# An antibody Fv against a polymerase beta nucleotidyltransferase domain

The surface this antibody covers is made of two helical stretches and an adjoining loop, rich in charged and polar side chains. It belongs to a polymerase beta nucleotidyltransferase domain-containing protein.

Target sequence: MEMIKNREFDEILSDFAKNENAKIFIFGSRARGDNYPASDIDIGILFEPGSADARFKISLIKEKFENSNIPQKVDVVNLNEVSENFKSEIMRDAVPWKG

Starting Fv: VH: EVQLQQSGPELVKPGASVKMSCKASGYIFTDANMHWVKQKPGQGLEWIGYIIPYSGDTKYNEKFKGKATLTSDKSSSTAYMELSSLTSEDSAVYYCARGKRMGYWGQGTLVTVSA VL: DIVMTQSPATLSVTPGDRVSLSCRASQSIGNNLHWYRQKSHESPRLLIKYASELVSGIPSRFSGSGSGSDFTLSINSVEPEDVGVYYCQNHNSYSTTFGSGTKLEIK

Predicted structure:
Amino acid sequence: MEMIKNREFDEILSDFAKNENAKIFIFGSRARGDNYPASDIDIGILFEPGSADARFKISLIKEKFENSNIPQKVDVVNLNEVSENFKSEIMRDAVPWKG
Amino acid sequence: EVQLQQSGPELVKPGASVKMSCKASGYIFTDANMHWVKQKPGQGLEWIGYIIPYSGDTKYNEKFKGKATLTSDKSSSTAYMELSSLTSEDSAVYYCARGKRMGYWGQGTLVTVSA
Amino acid sequence: DIVMTQSPATLSVTPGDRVSLSCRASQSIGNNLHWYRQKSHESPRLLIKYASELVSGIPSRFSGSGSGSDFTLSINSVEPEDVGVYYCQNHNSYSTTFGSGTKLEIK
Repeated sequence: MEMIKNREFDEILSDFAKNENAKIFIFGSRARGDNYPASDIDIGILFEPGSADARFKISLIKEKFENSNIPQKVDVVNLNEVSENFKSEIMRDAVPWKG
Repeated sequence: EVQLQQSGPELVKPGASVKMSCKASGYIFTDANMHWVKQKPGQGLEWIGYIIPYSGDTKYNEKFKGKATLTSDKSSSTAYMELSSLTSEDSAVYYCARGKRMGYWGQGTLVTVSA
Repeated sequence: DIVMTQSPATLSVTPGDRVSLSCRASQSIGNNLHWYRQKSHESPRLLIKYASELVSGIPSRFSGSGSGSDFTLSINSVEPEDVGVYYCQNHNSYSTTFGSGTKLEIK
């Protein structure tokens, strides 16, 4: 996987990881290593059981990415809400984000 | 509601400096980066740079290095831009805009440089 | 340096017309192209992000298409309130560039 070198990207995810009981994954072309520099960044979030307001929390982190200077579009997916087939496809190539 | 309120118009002499403000409300000031944009009368938009209020880090369009200085004050949720060594080429409306896709803009600050 | 070229410079139309505004980047920028409208004496307003995503609150008569280096903003039935200057914008790495603008007028 090509590392995403962006201080704001790491800060946003670190702040999220500190405040939420959730696992964060990179998936898609960047996880497979077949991405281009301009490719979207695909993030999967797996919330622990009993987590509240997941949709609101996803909306907030999307807004933080939009208000940053990260050039790429950042897509954030709630892994608790996708179909089991889609989750299996994502997790096949997904790489844990260290946090 | 997100709002960016800019300081009022400035009439200044060549060679002077001017400092304008952009007061943010309706969101957490350090959660969004602030961009500045120049527009000369009847002309297009020209990006000046941005500031990251969380860290104070800045980036400038090379054309504006040495001309513009961006700062911010977390306690007042206010971003500032100072323009130095003013000439008639600096006469313009200056906007602050939140985030890289500039979804929220201030109303603009008119700067007129006149002898 | 990326140059954003918009055409036409001025477009005069009748209300109800379908119009298309062109933006061309000097090199490929993927989908990192955003569209703004600036009405007279107002701040610019974001209409479309990432080439084709309509911003919340913007009328559905606006749409965007394209990727790479050629982009189009379309208005399927122009209304008098659509008068203004339309700008495309790219932000890539730490560089932000606006196009020269297309002025939309009502005949």

Every structure and binding outcome here comes from a prediction model, and none is measured. Numbering runs sequentially along each chain rather than following an antibody scheme. Binder residues are marked VH or VL, and unmarked residues are the target's. Each candidate is made from, and compared with, the best design so far, called the reference.

At the start, VH CDR-H2 faces Arg7 and Glu8, while CDR-H1 and CDR-H3 meet the stretch from Glu63 to Gln72. VL reaches Glu66 and Lys73.

## The heavy-chain loops and the two helices

Q: What happens when VH Ser55 goes to Tyr and VL Asn92 to Thr?

A: The pair is predicted to improve binding and becomes the reference. In CDR-H2, VH Ser55 only grazes Arg7, whereas the tyrosine rests against it, as aromatic rings often do with arginine. VL 92, in CDR-L3, stays marginal to Pro71, though VL His91 now packs there. Neither mutation is tested alone, so the credit cannot be divided.

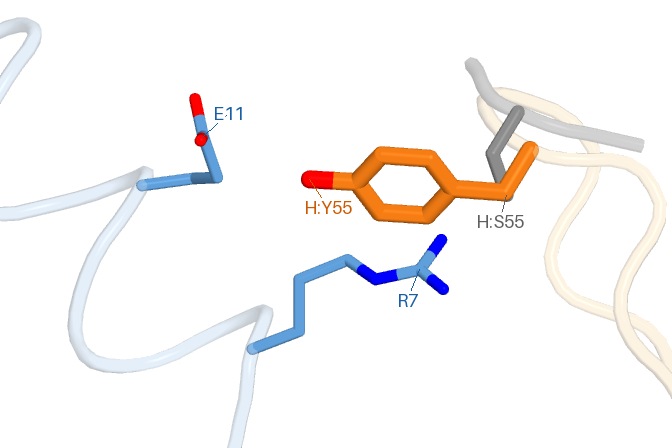
VH Ser55 to Tyr, with the old side chain in gray, the new one in orange, and target Arg7 and Glu11 in blue. Dashes in these pictures mark polar contacts in a single prediction; only those that persist from model to model count as bonds in the text.

Q: How does VH Arg101 to Val, in CDR-H3, fare?

A: This candidate is expected to be a stronger binder, and it is carried forward. The arginine forms salt bridges with Glu63 and Glu66, while valine keeps only the packing on Glu66. Some hydrogen bonds elsewhere go too, but VH Lys100 gains bonds to the backbone of Phe65, Glu66 and Ser68. A compact neighbor may let that lysine settle in.

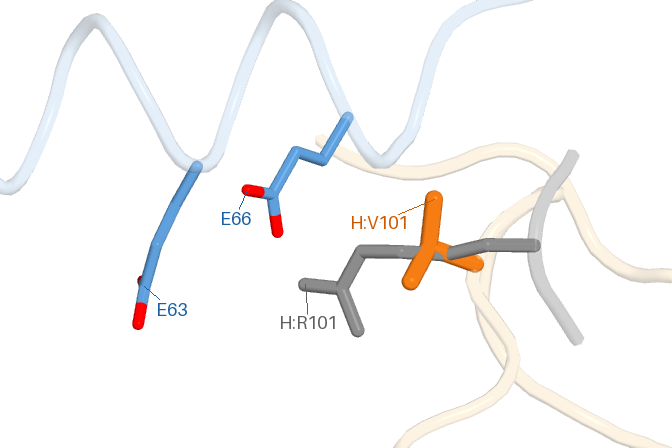
VH Arg101 to Val, with target Glu63 and Glu66.

Q: And VH Asp31 to Asn, in CDR-H1?

A: It is a poorer predicted binder, so the reference stays. The aspartate sits loosely by Lys64 and Asn67. The asparagine hydrogen-bonds to Glu66 and makes a backbone bond with Glu63, but the whole Fv is posed differently, so these local contacts do not explain the decline.

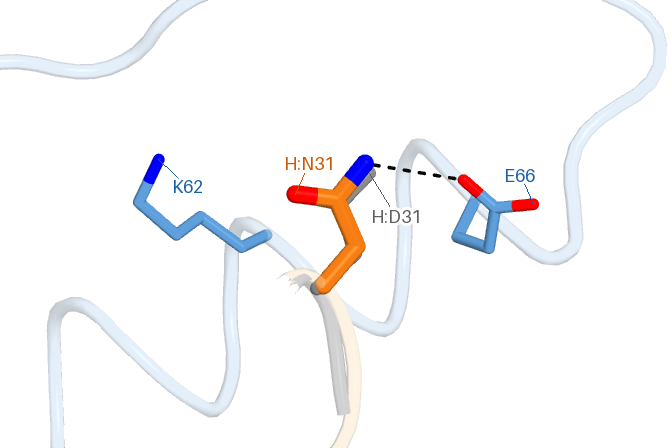
VH Asp31 to Asn by target Lys62 and Glu66, with the old binder laid onto the new pose.

Q: What does reversing a CDR-H2 charge, VH Asp57 to Arg, do?

A: It is predicted to impair binding severely and is dropped. The aspartate pairs with Arg7, and with arginine in its place the model finds no reliable docking. Repulsion between the positive side chains is a likely cause.

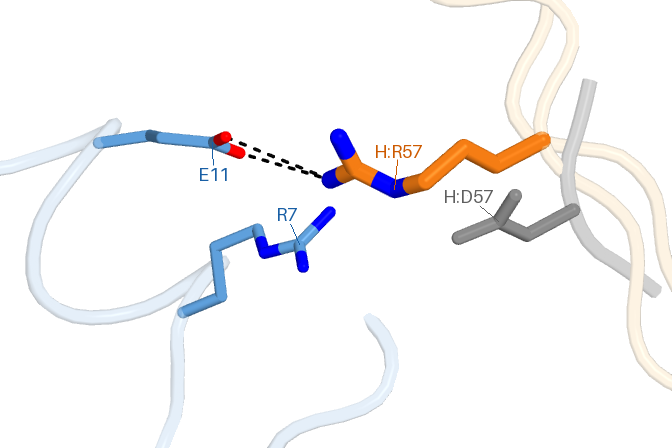
VH Asp57 to Arg, with target Arg7 and Glu11.

Q: What about VH Val101 to Asp?

A: The candidate is far inferior by the score, and valine stays. Where valine lies against Glu66, aspartate leaves the complex without a trustworthy pose. Both arginine and valine allow docking, which suggests that the trouble is an acid beside the target's glutamates.

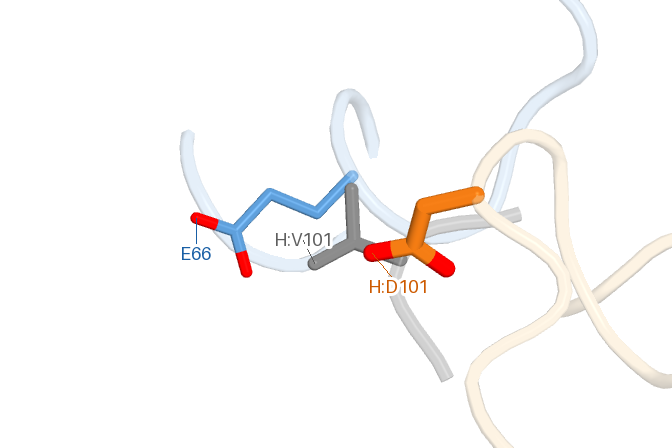
VH Val101 to Asp, with target Glu66.

Q: Where does VH Tyr54 to Arg, in CDR-H2, lead?

A: It gives a better predicted binder and a new reference. The tyrosine just brushes Glu11, but arginine reaches Asp15 for a salt bridge, plausibly because a long, positive side chain suits this acidic helix face. VH Lys100 adds a backbone bond with Glu66. The bridge from VH Asp57 to Arg7 disappears, so that bridge seems dispensable.

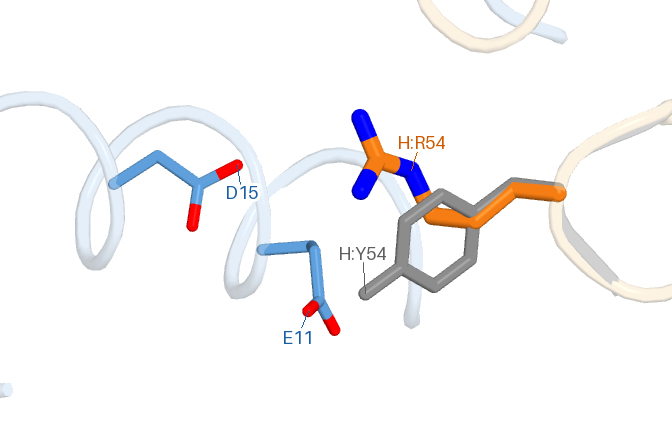
VH Tyr54 to Arg, with target Glu11 and Asp15.

## Around the loop from Ser68 to Lys73

Q: What follows from VH Lys100 to Ile, in CDR-H3?

A: A much weaker binder is expected, and the mutation is discarded. The lysine hydrogen-bonds to the backbone of Phe65, Glu66, Ser68 and Ile70 and lies against Ile70 and Pro71. With isoleucine, no dependable pose emerges. A helix end exposes carbonyl oxygens that welcome an ammonium group, and a hydrocarbon side chain probably leaves them unsatisfied.

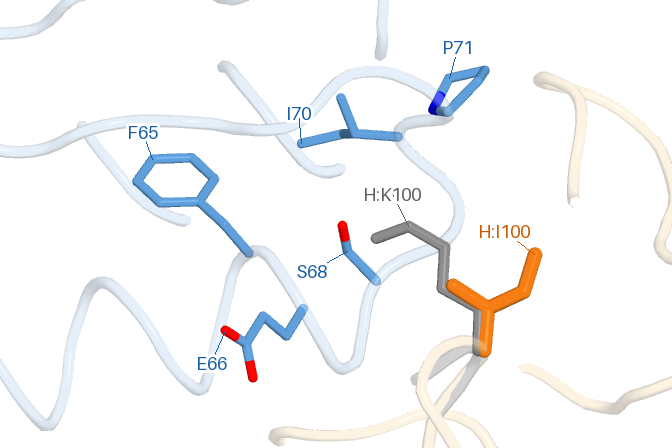
VH Lys100 to Ile, with the variant laid onto the earlier design's pose by target Phe65, Glu66, Ser68, Ile70 and Pro71.

Q: How does the Fv respond to VL Tyr50 to Leu, in CDR-L2?

A: Predicted binding is greatly impaired, and tyrosine stays. Its ring packs on Glu66 and Lys73, whereas the leucine candidate cannot be placed with confidence. A broad, flat ring may support these long side chains in a way that a branched one cannot.

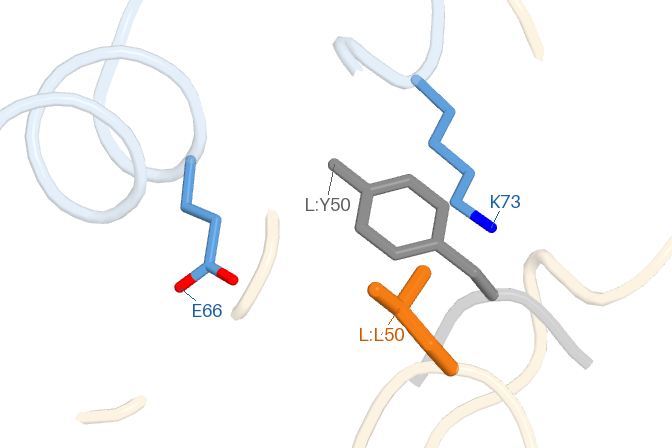
VL Tyr50 to Leu, with target Glu66 and Lys73.

Q: Suppose VH Ile52 goes to Arg and VL Tyr50 to Asn?

A: This is a far poorer predicted binder and is set aside. In the reference, VH Ile52 of CDR-H2 leans on Glu8, and VL Tyr50 on Glu66 and Lys73. The candidate's docking is too uncertain to read. Losing the ring again could be enough, so the arginine cannot be judged separately.

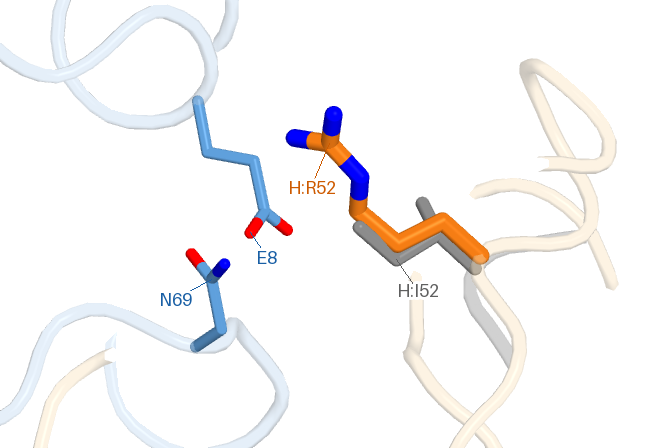
VH Ile52 to Arg, with target Glu8 and Asn69.

Q: What comes of VH Asn33 to His, in CDR-H1?

A: By the score it is greatly inferior, so asparagine remains. Histidine keeps the hydrogen bond to Glu8, the backbone bond with Asn67 and the packing on Ser68, and it also touches Asn69. However, VH Tyr50 loses Asn69 and VH Ile52 loses Glu8. The larger ring seems to displace its neighbors.

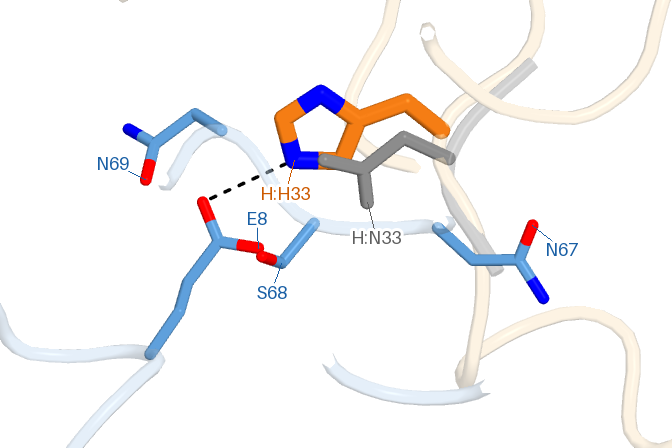
VH Asn33 to His, with target Glu8, Asn67, Ser68 and Asn69.

Q: What if VH Asp31 to Asn is combined with VL Tyr94 to Asp?

A: Predicted binding is about unchanged, and the reference stands. VH 31 trades what is now a salt bridge with Lys64 for simple packing. In CDR-L3, VL Tyr94 bonds to Asn6 and touches Asn69 and Pro71, while the aspartate has no lasting partner. VH Asp57 regains Arg7 and VL His91 packs on Pro71, perhaps offsetting those losses.

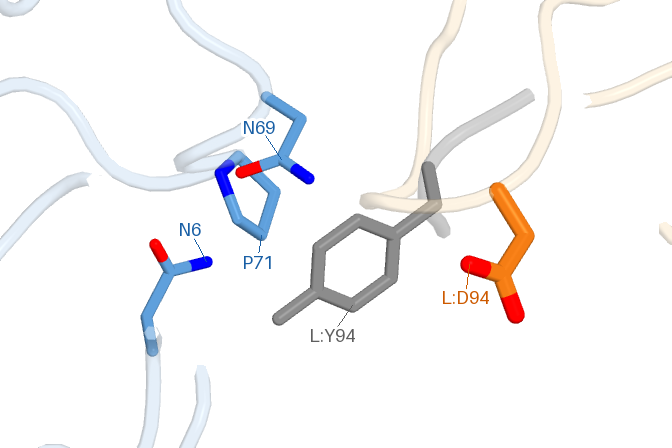
VL Tyr94 to Asp, with target Asn6, Asn69 and Pro71.

Q: What is the effect of VH Ala32 to Asn, in CDR-H1?

A: The candidate is expected to be a much weaker binder and is not kept. Alanine packs on Asn67, and asparagine adds a hydrogen bond to it. Yet VH Ile52 leaves Glu8, VL Tyr94 leaves Asn6, and VH Lys100 loses its main-chain bond with Glu66. Despite some gains elsewhere, the extra bulk appears to unsettle the fit.

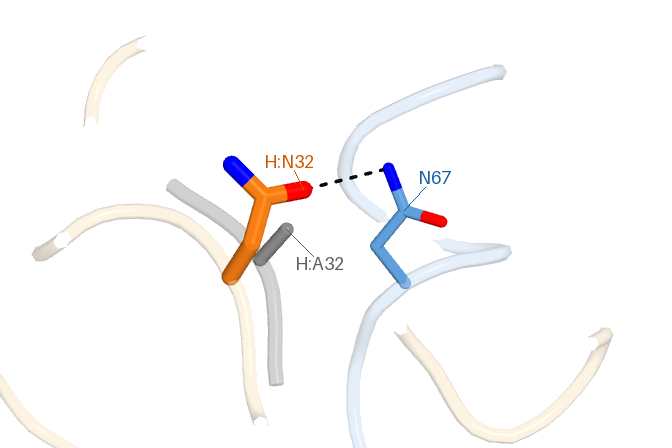
VH Ala32 to Asn, with target Asn67.

Q: And the heavy chain's own tyrosine in CDR-H2, VH Tyr50 to Leu?

A: The mutation is predicted to impair binding and is left behind. Tyrosine both hydrogen-bonds to Asn69 and packs on it, while leucine makes no consistent contact, presumably for lack of reach and a hydroxyl. VH Lys100 also loses its bond to Ser68.

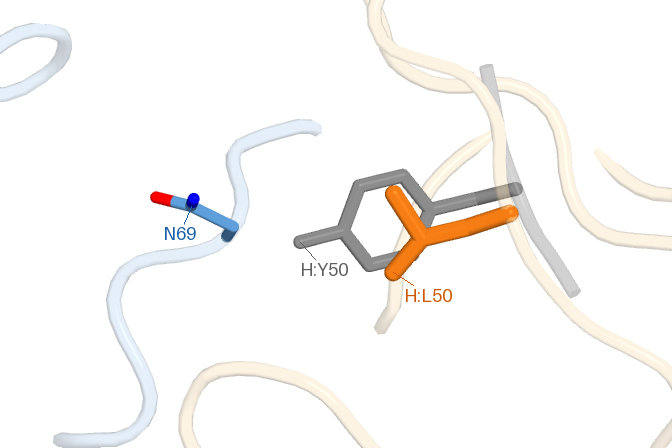
VH Tyr50 to Leu, with target Asn69.

## The light-chain side and the edges of the patch

Q: How do VH Arg54 to Asn, VL His91 to Leu and VL Thr92 to Asp do together?

A: They make a much poorer predicted binder, and none is kept. VH 54 gives up its bridge to Asp15 and only skims Glu11. VL 91 swaps a hydrogen bond to the Pro71 backbone for packing, and VL 92 stays peripheral. VH Lys100 and VH Val101 also lose contacts. The lost polar interactions may matter, but no single mutation can be blamed.

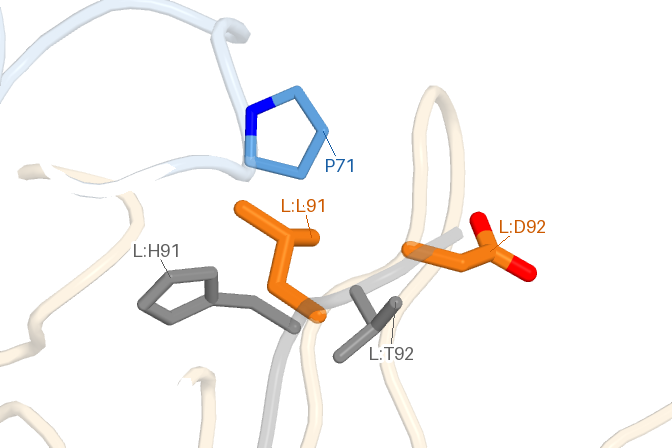
VL His91 to Leu and VL Thr92 to Asp, with target Pro71.

Q: What about VL Lys49 to Arg, in the framework?

A: It is inferior by the score, so lysine stays. Both side chains pack on Glu66 and form a salt bridge with it. With arginine, though, VL Tyr50 and the VH Lys100 main chain lose their contacts with that glutamate. Crowding is possible, but the contacts give no firm explanation.

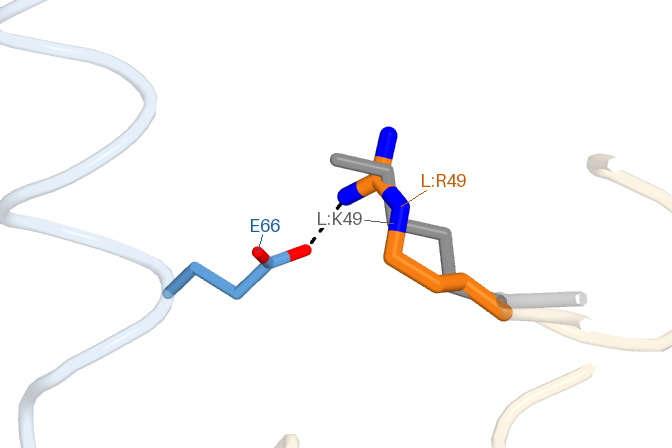
VL Lys49 to Arg, with target Glu66.

Q: What results from VH Asp31 to Asn, VL Asn32 to Leu and VL Tyr94 to Leu?

A: A stronger binder is expected, and all three enter the reference. In CDR-L1, VL Asn32 hardly reaches Pro71 and Lys73, whereas leucine packs on Pro71, joined by VL His91 and VL Ser93. As in the similar earlier pair, VH Asn31 rests on Lys64, VL 94 loses its contacts, and VH Asp57 regains Arg7. Nonpolar cover for the proline is an attractive explanation, but the candidates differ at both VL 32 and VL 94, so neither is isolated.

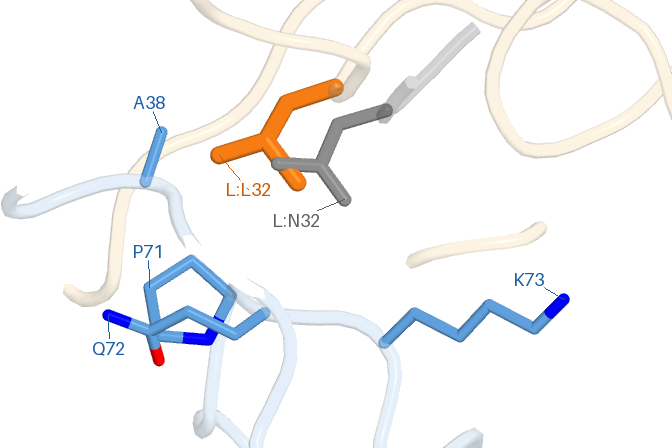
VL Asn32 to Leu, with target Ala38, Pro71, Gln72 and Lys73.

Q: Where does VH Ala32 to Val leave the design?

A: It is predicted to impair binding sharply, and alanine is retained. Valine still packs on Asn67, but VH Asn31 loses Lys64, VH Ile52 loses Glu8, and VH Arg54 loses Asp15. A polar and a nonpolar replacement now fare alike, pointing to size as the limit.

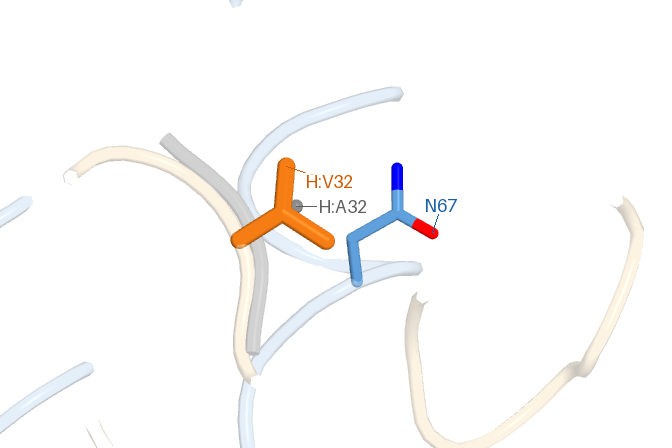
VH Ala32 to Val, with target Asn67.

Q: What happens with VL Leu32 to Tyr, VL Tyr50 to Gln and VL Ser93 to Phe?

A: The trio is far inferior by the score, and the reference holds. VL Tyr32 spreads from Pro71 to Ala38 and Gln72, and VL Phe93 keeps the contact with Pro71. But VL Gln50 scarcely meets Lys73, VH Val101 leaves Glu66, and VL Asn31 loses its hydrogen bond to Asp40. The result fits the other replacements of VL Tyr50, although the new rings may contribute.

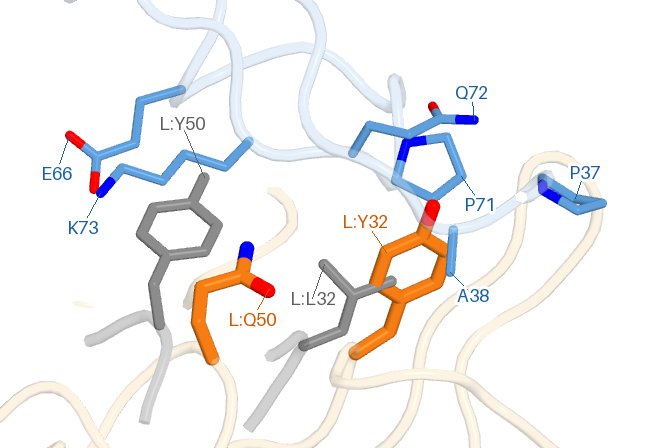
VL Leu32 to Tyr and VL Tyr50 to Gln, with target Pro37, Ala38, Glu66, Pro71, Gln72 and Lys73.

## What this surface asks of a binder

The best design carries VH Asn31, Arg54, Tyr55 and Val101 with VL Leu32, Thr92 and Leu94. It is a far better predicted binder than the start, and its interface is modelled with confidence.

Final Fv: VH: EVQLQQSGPELVKPGASVKMSCKASGYIFTNANMHWVKQKPGQGLEWIGYIIPRYGDTKYNEKFKGKATLTSDKSSSTAYMELSSLTSEDSAVYYCARGKVMGYWGQGTLVTVSA VL: DIVMTQSPATLSVTPGDRVSLSCRASQSIGNLLHWYRQKSHESPRLLIKYASELVSGIPSRFSGSGSGSDFTLSINSVEPEDVGVYYCQNHTSLSTTFGSGTKLEIK

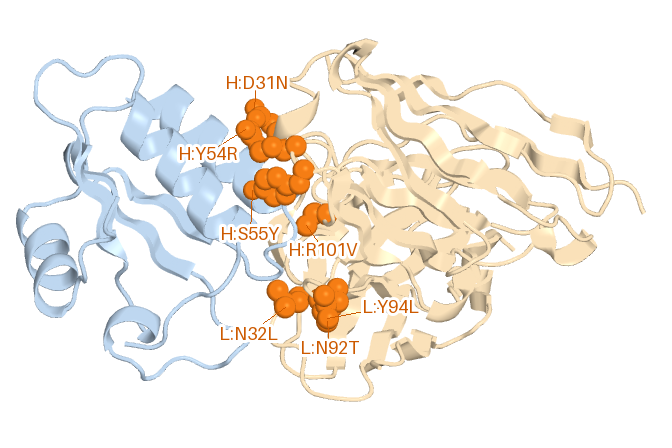
The final complex, with the target in pale blue, the binder in pale orange, and side chains that differ from the start as orange spheres.

At the center, the predictions favor lysine at VH 100 to bond with the target's backbone, and compact, uncharged valine at VH 101. They favor small residues at VH 32 and 33, alanine and asparagine, against Asn67. Tyrosines suit VH 50, on Asn69, and VL 50, on Lys73, with lysine at VL 49 pairing with Glu66.

Toward the edges, they favor arginine at VH 54 for Glu11 and Asp15. Tyrosine at VH 55 over Arg7 and leucine at VL 32 over Pro71 also appear to help, though only tested alongside other mutations.

The predictions argue against positive charge at VH 57 facing Arg7, an acid at VH 101 facing Glu66, extra bulk at VH 32 or 33, and removing VH Lys100 or either position 50 tyrosine.